Substitutions in an antibody against a putative pterin-4-alpha-carbinolamine dehydratase

The target is a putative pterin-4-alpha-carbinolamine dehydratase from Verrucomicrobiaceae: MAELLEESKVAEHLATLPEWSREGAEIVRVYKFSSYMAGIDFVSQVAHVAEEANHHPDMLVGWRKVTVRLSTHSKGGLTKLDFALAKKVDGLVG

The starting binder is an antibody Fv: VH: EVQLVQSGAEVKKPGSSVKVSCKASGGTFRRSYFSWVRQAPGQGLEWMGGINLGFDKTNYAQKFQGRVTITADESTSTAYMELSSLRSEDTAVYYCARMLLGPTSVYSWGQGTLVTVSS VL: NFMLTQPHSVSESPGKTVTISCTRSSGSIGDYFVYWYQQRPGSAPTTVIYRSNKRPSGVPDRFSGSIDSSSNSASLTISGLKTEDEADYYCQSYDGSLNRRVFGGGTKLTVL

Backbone model:
């Protein structure tokens, strides 16, 4: 069972994810794509990874971009699960 | 069905350049990640770099930074790897590998291209 | 920046089980997915495991992948060994800090 991270631990984890930023109780990254369908492909990849982890981001699909937001809603903030999934998601693009 | 066909073997002199092609069929070309991996005789696999066409992003291994250029041409569905300032230790089989972006993240591999660098 | 270390060789008899390890030198093996490739002599590599523990279509279910965080390693396990499994096996992961792929040194599997 993951617990809320102390602010120092949040900062430590976020330092390993330079493309992600903090917005209140969430971490956020905007991914940009060469086409709309590349964004849809990405969403599909993230969905499968999230389902396996039983930890799901909010995703906003726009024109050739996808905004991925992670938080642990049941805890009202950030846990190690949010950062673990963010790393896996970043690995899908690189 | 994804298939990759690479250009033929080449013999090069030290100091020259080589450009290996990798023609892809199957799937949508712009929804692909192409990786370039080489294997010197009797050695393991060595990642050189890759291009993610879904993100228009190219990354190179540090060892090859400044000598390798990876590009793609959508009109011919072909990825390219160019290696400059060739030396004898660049003698290897050069592979391209393609992963279609989507729920299944499996590479398909080309047949390989032998590049021999000799004086 | 990290290395993936594999044993140089492993051997086992037909019908038995072998496990090939892939140990990450720094950072966590669990941060990124691990892939496994099989390469028979004179052939291009083929994928036998993707995303750490998944089999592509056509790969027998006697191939499996796993992650062990306590030893900071990934493993490829091949049960019911057949002589056709004799090949070199490579693990591969991703270094998010450098946006790079990292290959293990490879393991020669001999089926005696």
């Amino acid at each position: 069972m993951a617990e809320l991270l102390e602010e120092s631990k949040v900062a430590e984890h976020l330092a390993t994810l330079p493309e992600w930023s903090r917005e209140g109780a969430e971490i956020v990254r905007v991914y940009k794509f060469s086409s709309y369908m590349a964004g849809i492909d990405f969403v599909s990849q993230v969905a499968h990874v999230a389902e396996e982890a039983n930890h799901h981001p909010d995703m906003l699909v726009g024109w050739r971009k996808v905004t991925v937001r992670l938080s642990t809603h049941s805890k009202g903030g950030l846990t190690k699960l949010d950062f673990a999934l963010a790393k896996k998601v970043d690995g899908l693009v690189g | 069905e994804v298939q990759l066909v690479q250009s033929g073997a080449e013999v090069k002199k030290p100091g020259s350049s080589v450009k290996v092609s990798c023609k892809a069929s199957g799937g949508t070309f712009r929804r692909s990640y192409f990786s370039w991996v080489r294997q010197a005789p009797g050695q393991g696999l060595e990642w050189m770099g890759g291009i993610n066409l879904g993100f228009d992003k190219t990354n190179y291994a540090q060892k090859f930074q400044g000598r390798v250029t990876i590009t793609a041409d959508e009109s011919t569905s072909t990825a390219y790897m160019e290696l400059s300032s060739l030396r004898s230790e660049d003698t290897a089989v050069y592979y391209c590998a393609r992963m279609l972006l989507g729920p299944t993240s499996v590479y398909s591999w080309g047949q390989g291209t032998l590049v021999t660098v000799s004086s | 920046n990290f290395m993936l270390t594999q044993p140089h060789s492993v051997s086992e008899s037909p019908g038995k089980t072998v496990t090939i390890s892939c140990t990450r030198s720094s950072g966590s093996i669990g941060d990124y997915f691990v892939y496994w490739y099989q390469q028979r002599p004179g052939s291009a590599p083929t994928t036998v495991i993707y995303r750490s523990n998944k089999r592509p279509s056509g790969v027998p279910d006697r191939f499996s992948g796993s992650i062990d965080s306590s030893s900071n390693s990934a493993s490829l396990t091949i049960s019911g060994l057949k002589t056709e499994d004799e090949a070199d096996y490579y693990c591969q992961s991703y270094d998010g800090s450098l946006n790079r792929r990292v290959f293990g040194g490879g393991t020669k599997l001999t089926v005696l």

Binder residues carry the prefix VH or VL and are numbered sequentially along each chain; residues without a prefix belong to the target. VH meets the loop at Phe33 and Ser34 and the helix bearing Asp41, Gln45 and His48. VL covers Val49, Glu52 and a second helix bearing Lys87 and Lys88, and reaches Gly94. All structures and changes in binding here are computed, and none is measured. Each mutant is built on and compared with the reference, the best design so far.

Should VL Arg51Ser + VL Arg101Tyr be avoided? VL Arg51, in CDR-L2, forms a salt bridge with Glu52, and VL Arg101, in CDR-L3, hydrogen-bonds to the Gly94 backbone.

Prediction: Yes, binding drops, and the start remains the reference. The serine makes no lasting contact, the tyrosine rests against Gly94, and VH Asn59 picks up a hydrogen bond to that backbone. The lost salt bridge is a plausible cause, though this pair cannot separate the two effects.

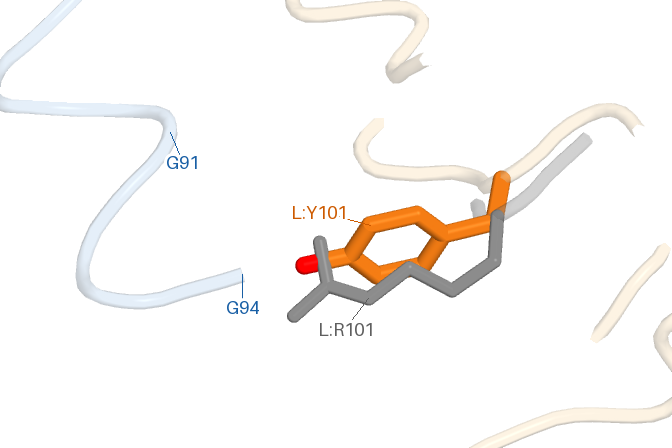
VL Arg101Tyr beside Gly91 and Gly94, with the old side chain gray, the new one orange and target residues blue. In every panel, a dashed line is a polar contact in that particular model; the description keeps to bonds found in a majority of the models.

Can the VL Tyr32Lys + VL Phe33Tyr mutant out-bind the reference? In CDR-L1, VL Tyr32 lies against Lys87 and Gly91, and VL Phe33 against Val49 and Lys88.

Prediction: No, it falls far short. The complex cannot be modelled reliably, so there are no new contacts to read. A lysine placed near two target lysines may be repelled, but either substitution could be responsible.

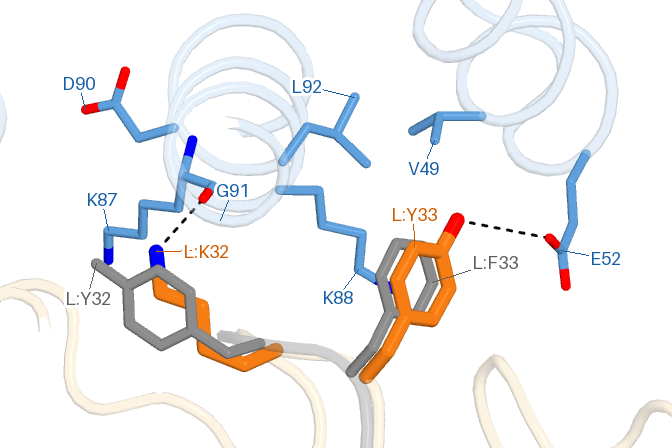
VL Tyr32Lys + VL Phe33Tyr, with target residues including Val49, Lys87, Lys88 and Gly91.

Does VL Tyr32Thr, which takes the ring away from Lys87 and Gly91, strengthen binding?

Prediction: No, binding gets weaker. Threonine only grazes Lys87 and Lys88, and the VL Gly30 backbone loses its hydrogen bond to Lys88. New VH packing on Gly94 and Gln45 does not compensate. The short side chain probably cannot replace the broad surface that tyrosine offers Lys87.

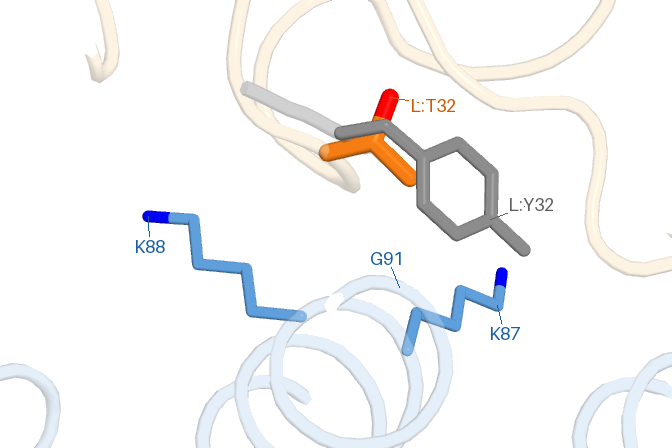
VL Tyr32Thr with Lys87, Lys88 and Gly91.

Should VH Phe55Ile + VH Leu101Met be avoided? VH Phe55, in CDR-H2, sits among Tyr31, Phe33, Phe42 and Val93, while VH Leu101, in CDR-H3, touches Asp41.

Prediction: No, the pair boosts binding and becomes the reference. Isoleucine packs against Phe33, and methionine reaches both Asp41 and Gln45. A smaller hydrophobic group may fit the aromatic patch more easily, or flexible methionine may follow the helix better; neither can be credited alone.

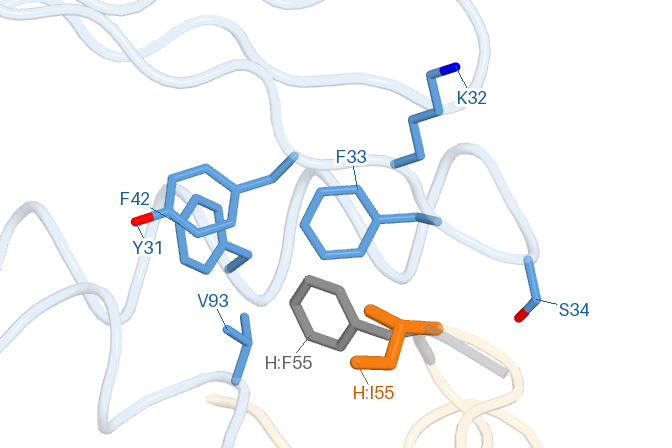
VH Phe55Ile with target residues including Tyr31, Phe33, Phe42 and Val93.

Can VH Asp56Leu + VL Arg101Met out-bind the reference? VH Asp56, in CDR-H2, just brushes Ser34, and VL Arg101 donates its hydrogen bond to Gly94.

Prediction: No, it falls short by a wide margin, and no trustworthy bound arrangement emerges. Both substitutions trade charge for hydrophobicity, and methionine cannot supply arginine's hydrogen bond, but the cause remains unresolved.

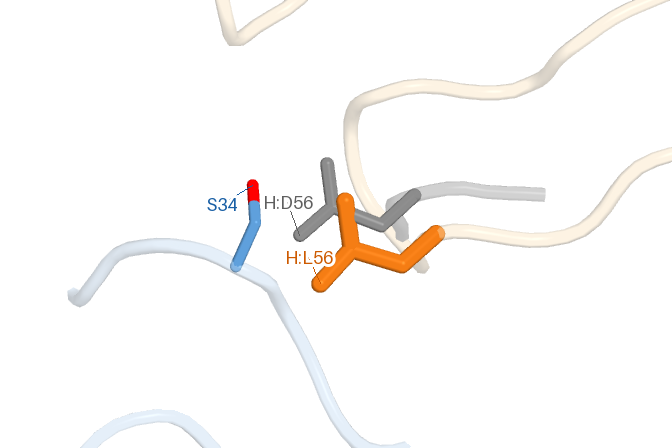
VH Asp56Leu beside Ser34.

Does VH Ile55Pro + VL Asp31Gly strengthen binding? VH Ile55 contacts Phe33, and VL Asp31, in CDR-L1, lies against Lys87 and forms a salt bridge with it.

Prediction: No, binding gets much weaker. Proline only skims Lys32, Phe33, Ser34 and Val93, glycine scarcely reaches Lys87 and Lys88, and the VL Gly30 hydrogen bond disappears. Giving up a hydrophobic contact and a charge pair together probably accounts for the large drop.

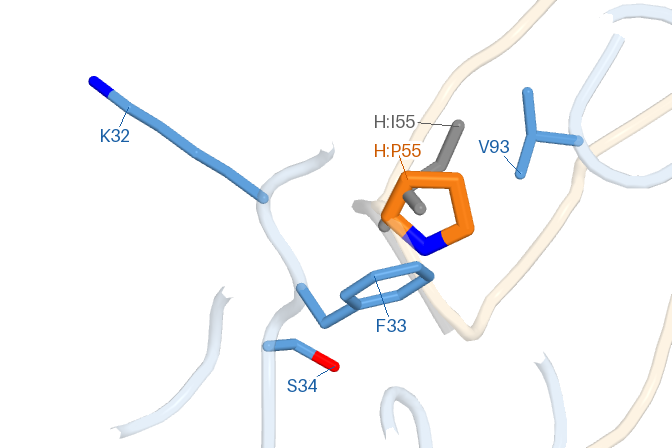
VH Ile55Pro with Lys32, Phe33, Ser34 and Val93.

Should VH Ser32Asp + VL Gly30Glu be avoided? VH Ser32, in CDR-H1, has no stable contact, while VL Gly30, in CDR-L1, bonds to Lys88 through its backbone.

Prediction: Not necessarily; the pair is about neutral and is not kept. Aspartate also finds no partner, and glutamate preserves the backbone bond, which needs no particular side chain. Contacts with Ser34, Asp41 and Gly91 are lost elsewhere, with no evident net cost.

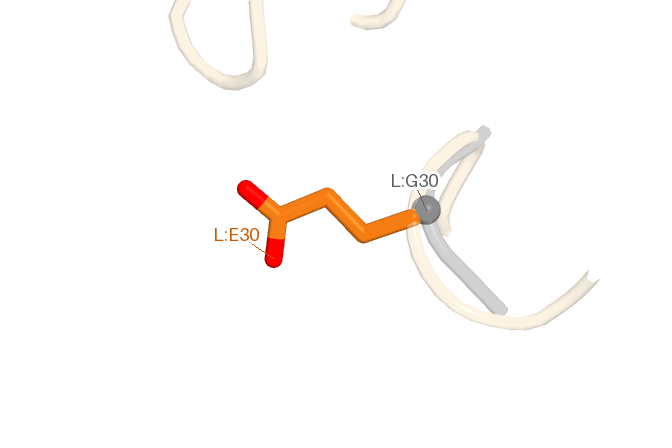
VL Gly30Glu, with no target residue near enough to be drawn.

Can the VL Asn99Lys mutant out-bind the reference? This CDR-L3 asparagine has no regular partner on the target.

Prediction: Yes, it can, and it becomes the reference. Lysine forms a salt bridge with Glu19, in a target loop. Its length and charge appear to gain more there than they lose by approaching the positive Arg29.

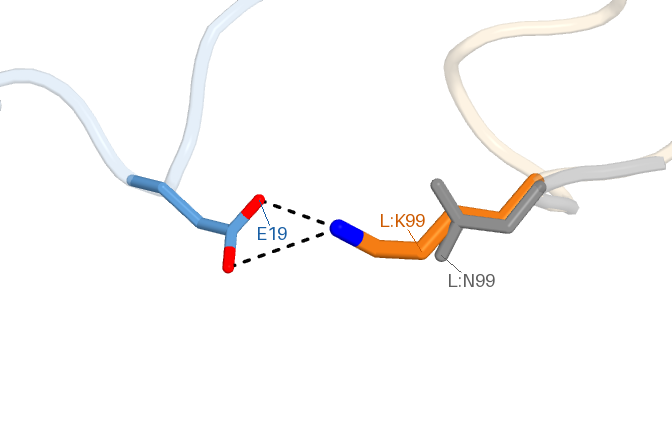
VL Asn99Lys beside Glu19.

Does VH Asn52Ile + VH Met101Arg strengthen binding? VH Asn52, in CDR-H2, hydrogen-bonds to the Val93 backbone, and VH Met101 rests on Asp41.

Prediction: No, binding weakens sharply. Isoleucine touches Val93 and Gly94 without that bond, and arginine lies against Gln45 without forming a salt bridge to Asp41. Among other shifts, VH Leu53 loses its backbone bond to Ser34. Lost hydrogen bonds, a poorly accommodated charge or both could be at fault.

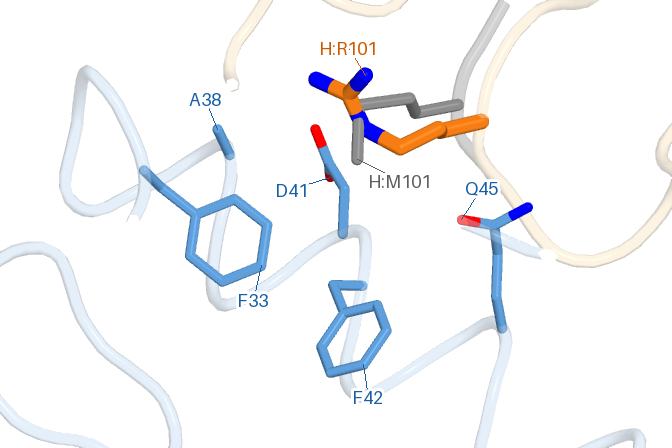
VH Met101Arg with Phe33, Ala38, Asp41, Phe42 and Gln45.

Should VL Lys99Gly be avoided? The lysine pairs with Glu19 and sits near Arg29.

Prediction: Yes, binding drops steeply. Glycine makes only glancing contact with Gly94, and packing on His48, Val49 and Gly91 is lost elsewhere. Besides removing the salt bridge, glycine may loosen CDR-L3.

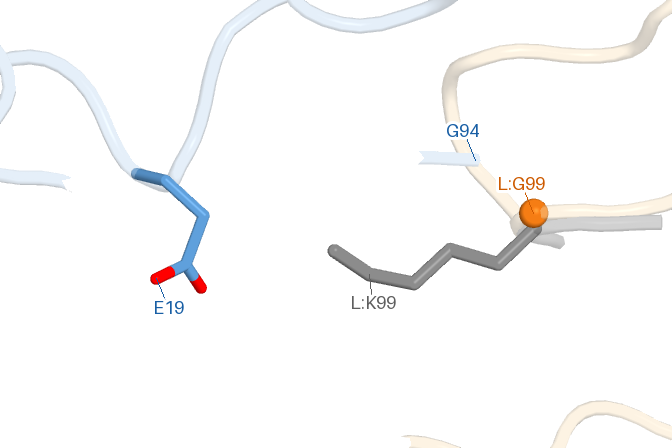
VL Lys99Gly with Glu19 and Gly94.

Can VH Tyr33Ser + VH Gly102Lys out-bind the reference? VH Tyr33, in CDR-H1, makes no persistent contact, and VH Gly102, in CDR-H3, now only grazes Gln45.

Prediction: Yes, it can, and both substitutions enter the reference. Neither new residue touches the target more than its predecessor. However, VH Met101 gains packing on Phe33 and VH Pro103 on Ser44, while VL Arg51 leaves Val49. The benefit may be indirect, through a repositioned CDR-H3, and cannot be assigned to either substitution.

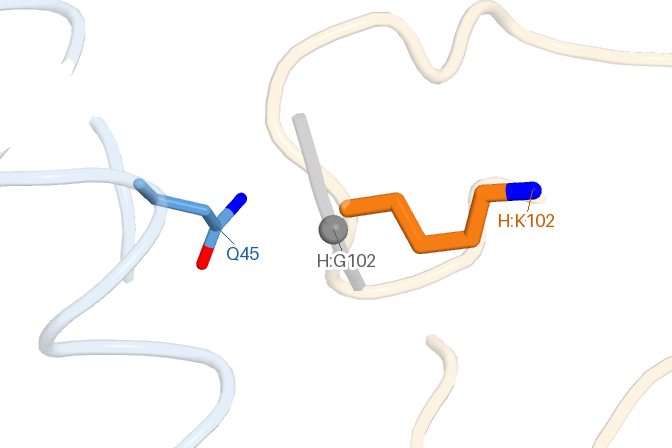
VH Gly102Lys beside Gln45.

Does VL Asp31Ile strengthen binding? The aspartate both packs against Lys87 and pairs with its charge.

Prediction: No, binding gets weaker. Isoleucine keeps the packing but cannot make the salt bridge, which suggests that the negative charge itself matters.

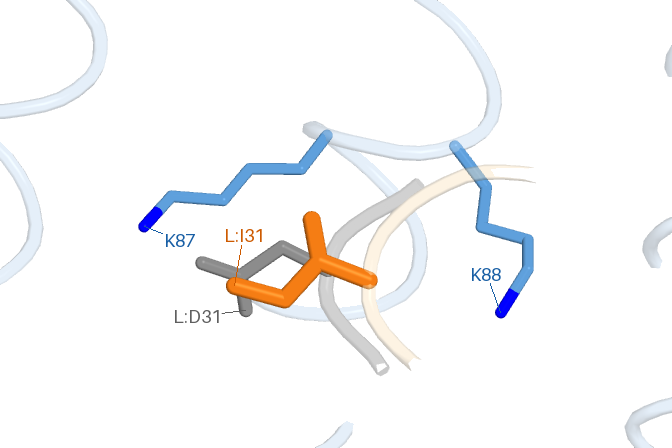
VL Asp31Ile with Lys87 and Lys88.

Should VH Leu53Trp + VL Asp31Arg be avoided? VH Leu53, in CDR-H2, bonds to Ser34 through its backbone, and VL Asp31 is the partner of Lys87.

Prediction: Yes, binding drops greatly. Tryptophan retains the backbone bond, while arginine brings a positive charge against Lys87. VH Met101 also loses Ala38 and Asp41, though VH Pro103 gains Gln45. Repulsion fits the other results at VL position 31, but the bulky tryptophan may contribute.

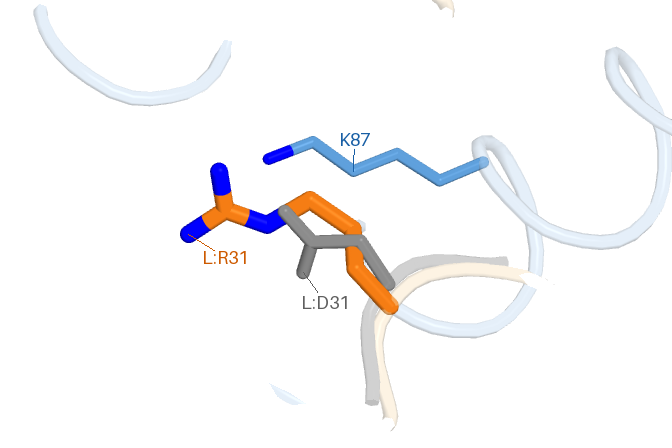
VL Asp31Arg beside Lys87.

Can the VH Arg31Leu mutant out-bind the reference? This CDR-H1 arginine lies over Met37 and Ala38 and forms a salt bridge with Asp41.

Prediction: No, it roughly ties, and the reference stands. Leucine keeps only Ala38, and VH Met101 loses Asp41. New contacts from VH Arg30 to the Ser34 backbone and from VH Pro103 to Gln45 may compensate, or this salt bridge may simply be worth little.

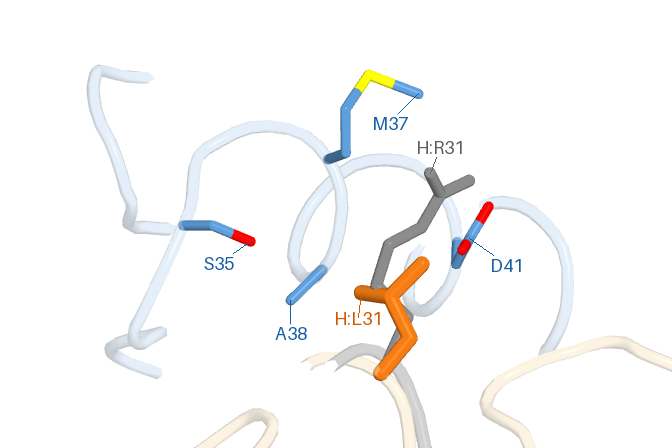
VH Arg31Leu with Ser35, Met37, Ala38 and Asp41.

Does VL Arg101Tyr on its own strengthen binding? The arginine still hydrogen-bonds to the Gly94 backbone.

Prediction: No, binding stays about the same, and arginine is retained. Tyrosine hardly meets Gly94 and VH Met101 slips off Ala38, so the hydrogen bond seems dispensable. This points to VL Arg51Ser as the costly part of the first mutant, although the reference has changed since.

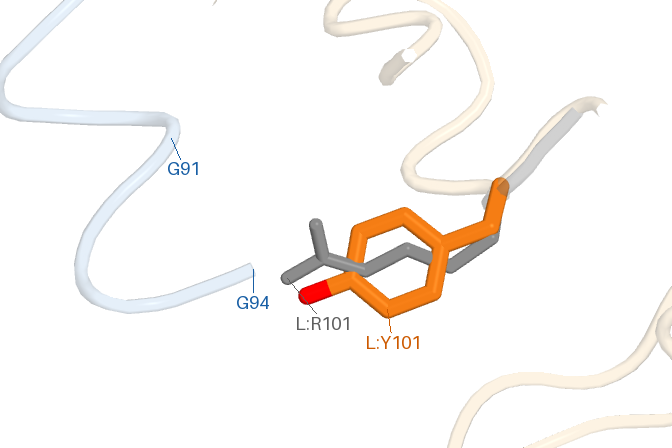
VL Arg101Tyr with Gly91 and Gly94.

The best design carries VH Tyr33Ser + VH Phe55Ile + VH Leu101Met + VH Gly102Lys + VL Asn99Lys. Its interface is modelled with confidence, and it is predicted to bind far better than the start: VH: EVQLVQSGAEVKKPGSSVKVSCKASGGTFRRSSFSWVRQAPGQGLEWMGGINLGIDKTNYAQKFQGRVTITADESTSTAYMELSSLRSEDTAVYYCARMLMKPTSVYSWGQGTLVTVSS VL: NFMLTQPHSVSESPGKTVTISCTRSSGSIGDYFVYWYQQRPGSAPTTVIYRSNKRPSGVPDRFSGSIDSSSNSASLTISGLKTEDEADYYCQSYDGSLKRRVFGGGTKLTVL

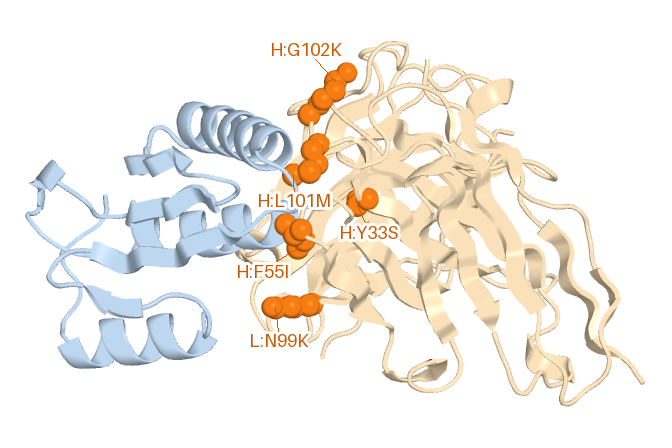
The final complex, with the target pale blue, the binder pale orange and side chains that differ from the start as orange spheres.

What, then, does this target want? In VL, the predictions favor an acidic residue at 31 for Lys87, a lysine at 99 for Glu19, and a tyrosine ring at 32 alongside Lys87. Positive charge facing Glu52, supplied by VL Lys54 in the best design, probably helps too. In VH, they favor isoleucine at 55 and methionine at 101, nonpolar side chains that meet around Phe33, with the CDR-H2 hydrogen bonds to Ser34 and Val93 intact. They also favor VH Ser33 together with VH Lys102. All these VH preferences rest on paired substitutions.

The predictions argue against positive charge beside Lys87 and Lys88, and against glycine or proline in place of side chains that make contacts. Not every polar contact is essential: the arginines at VH 31 and VL 101 give way to leucine and tyrosine, respectively, with little change in predicted binding.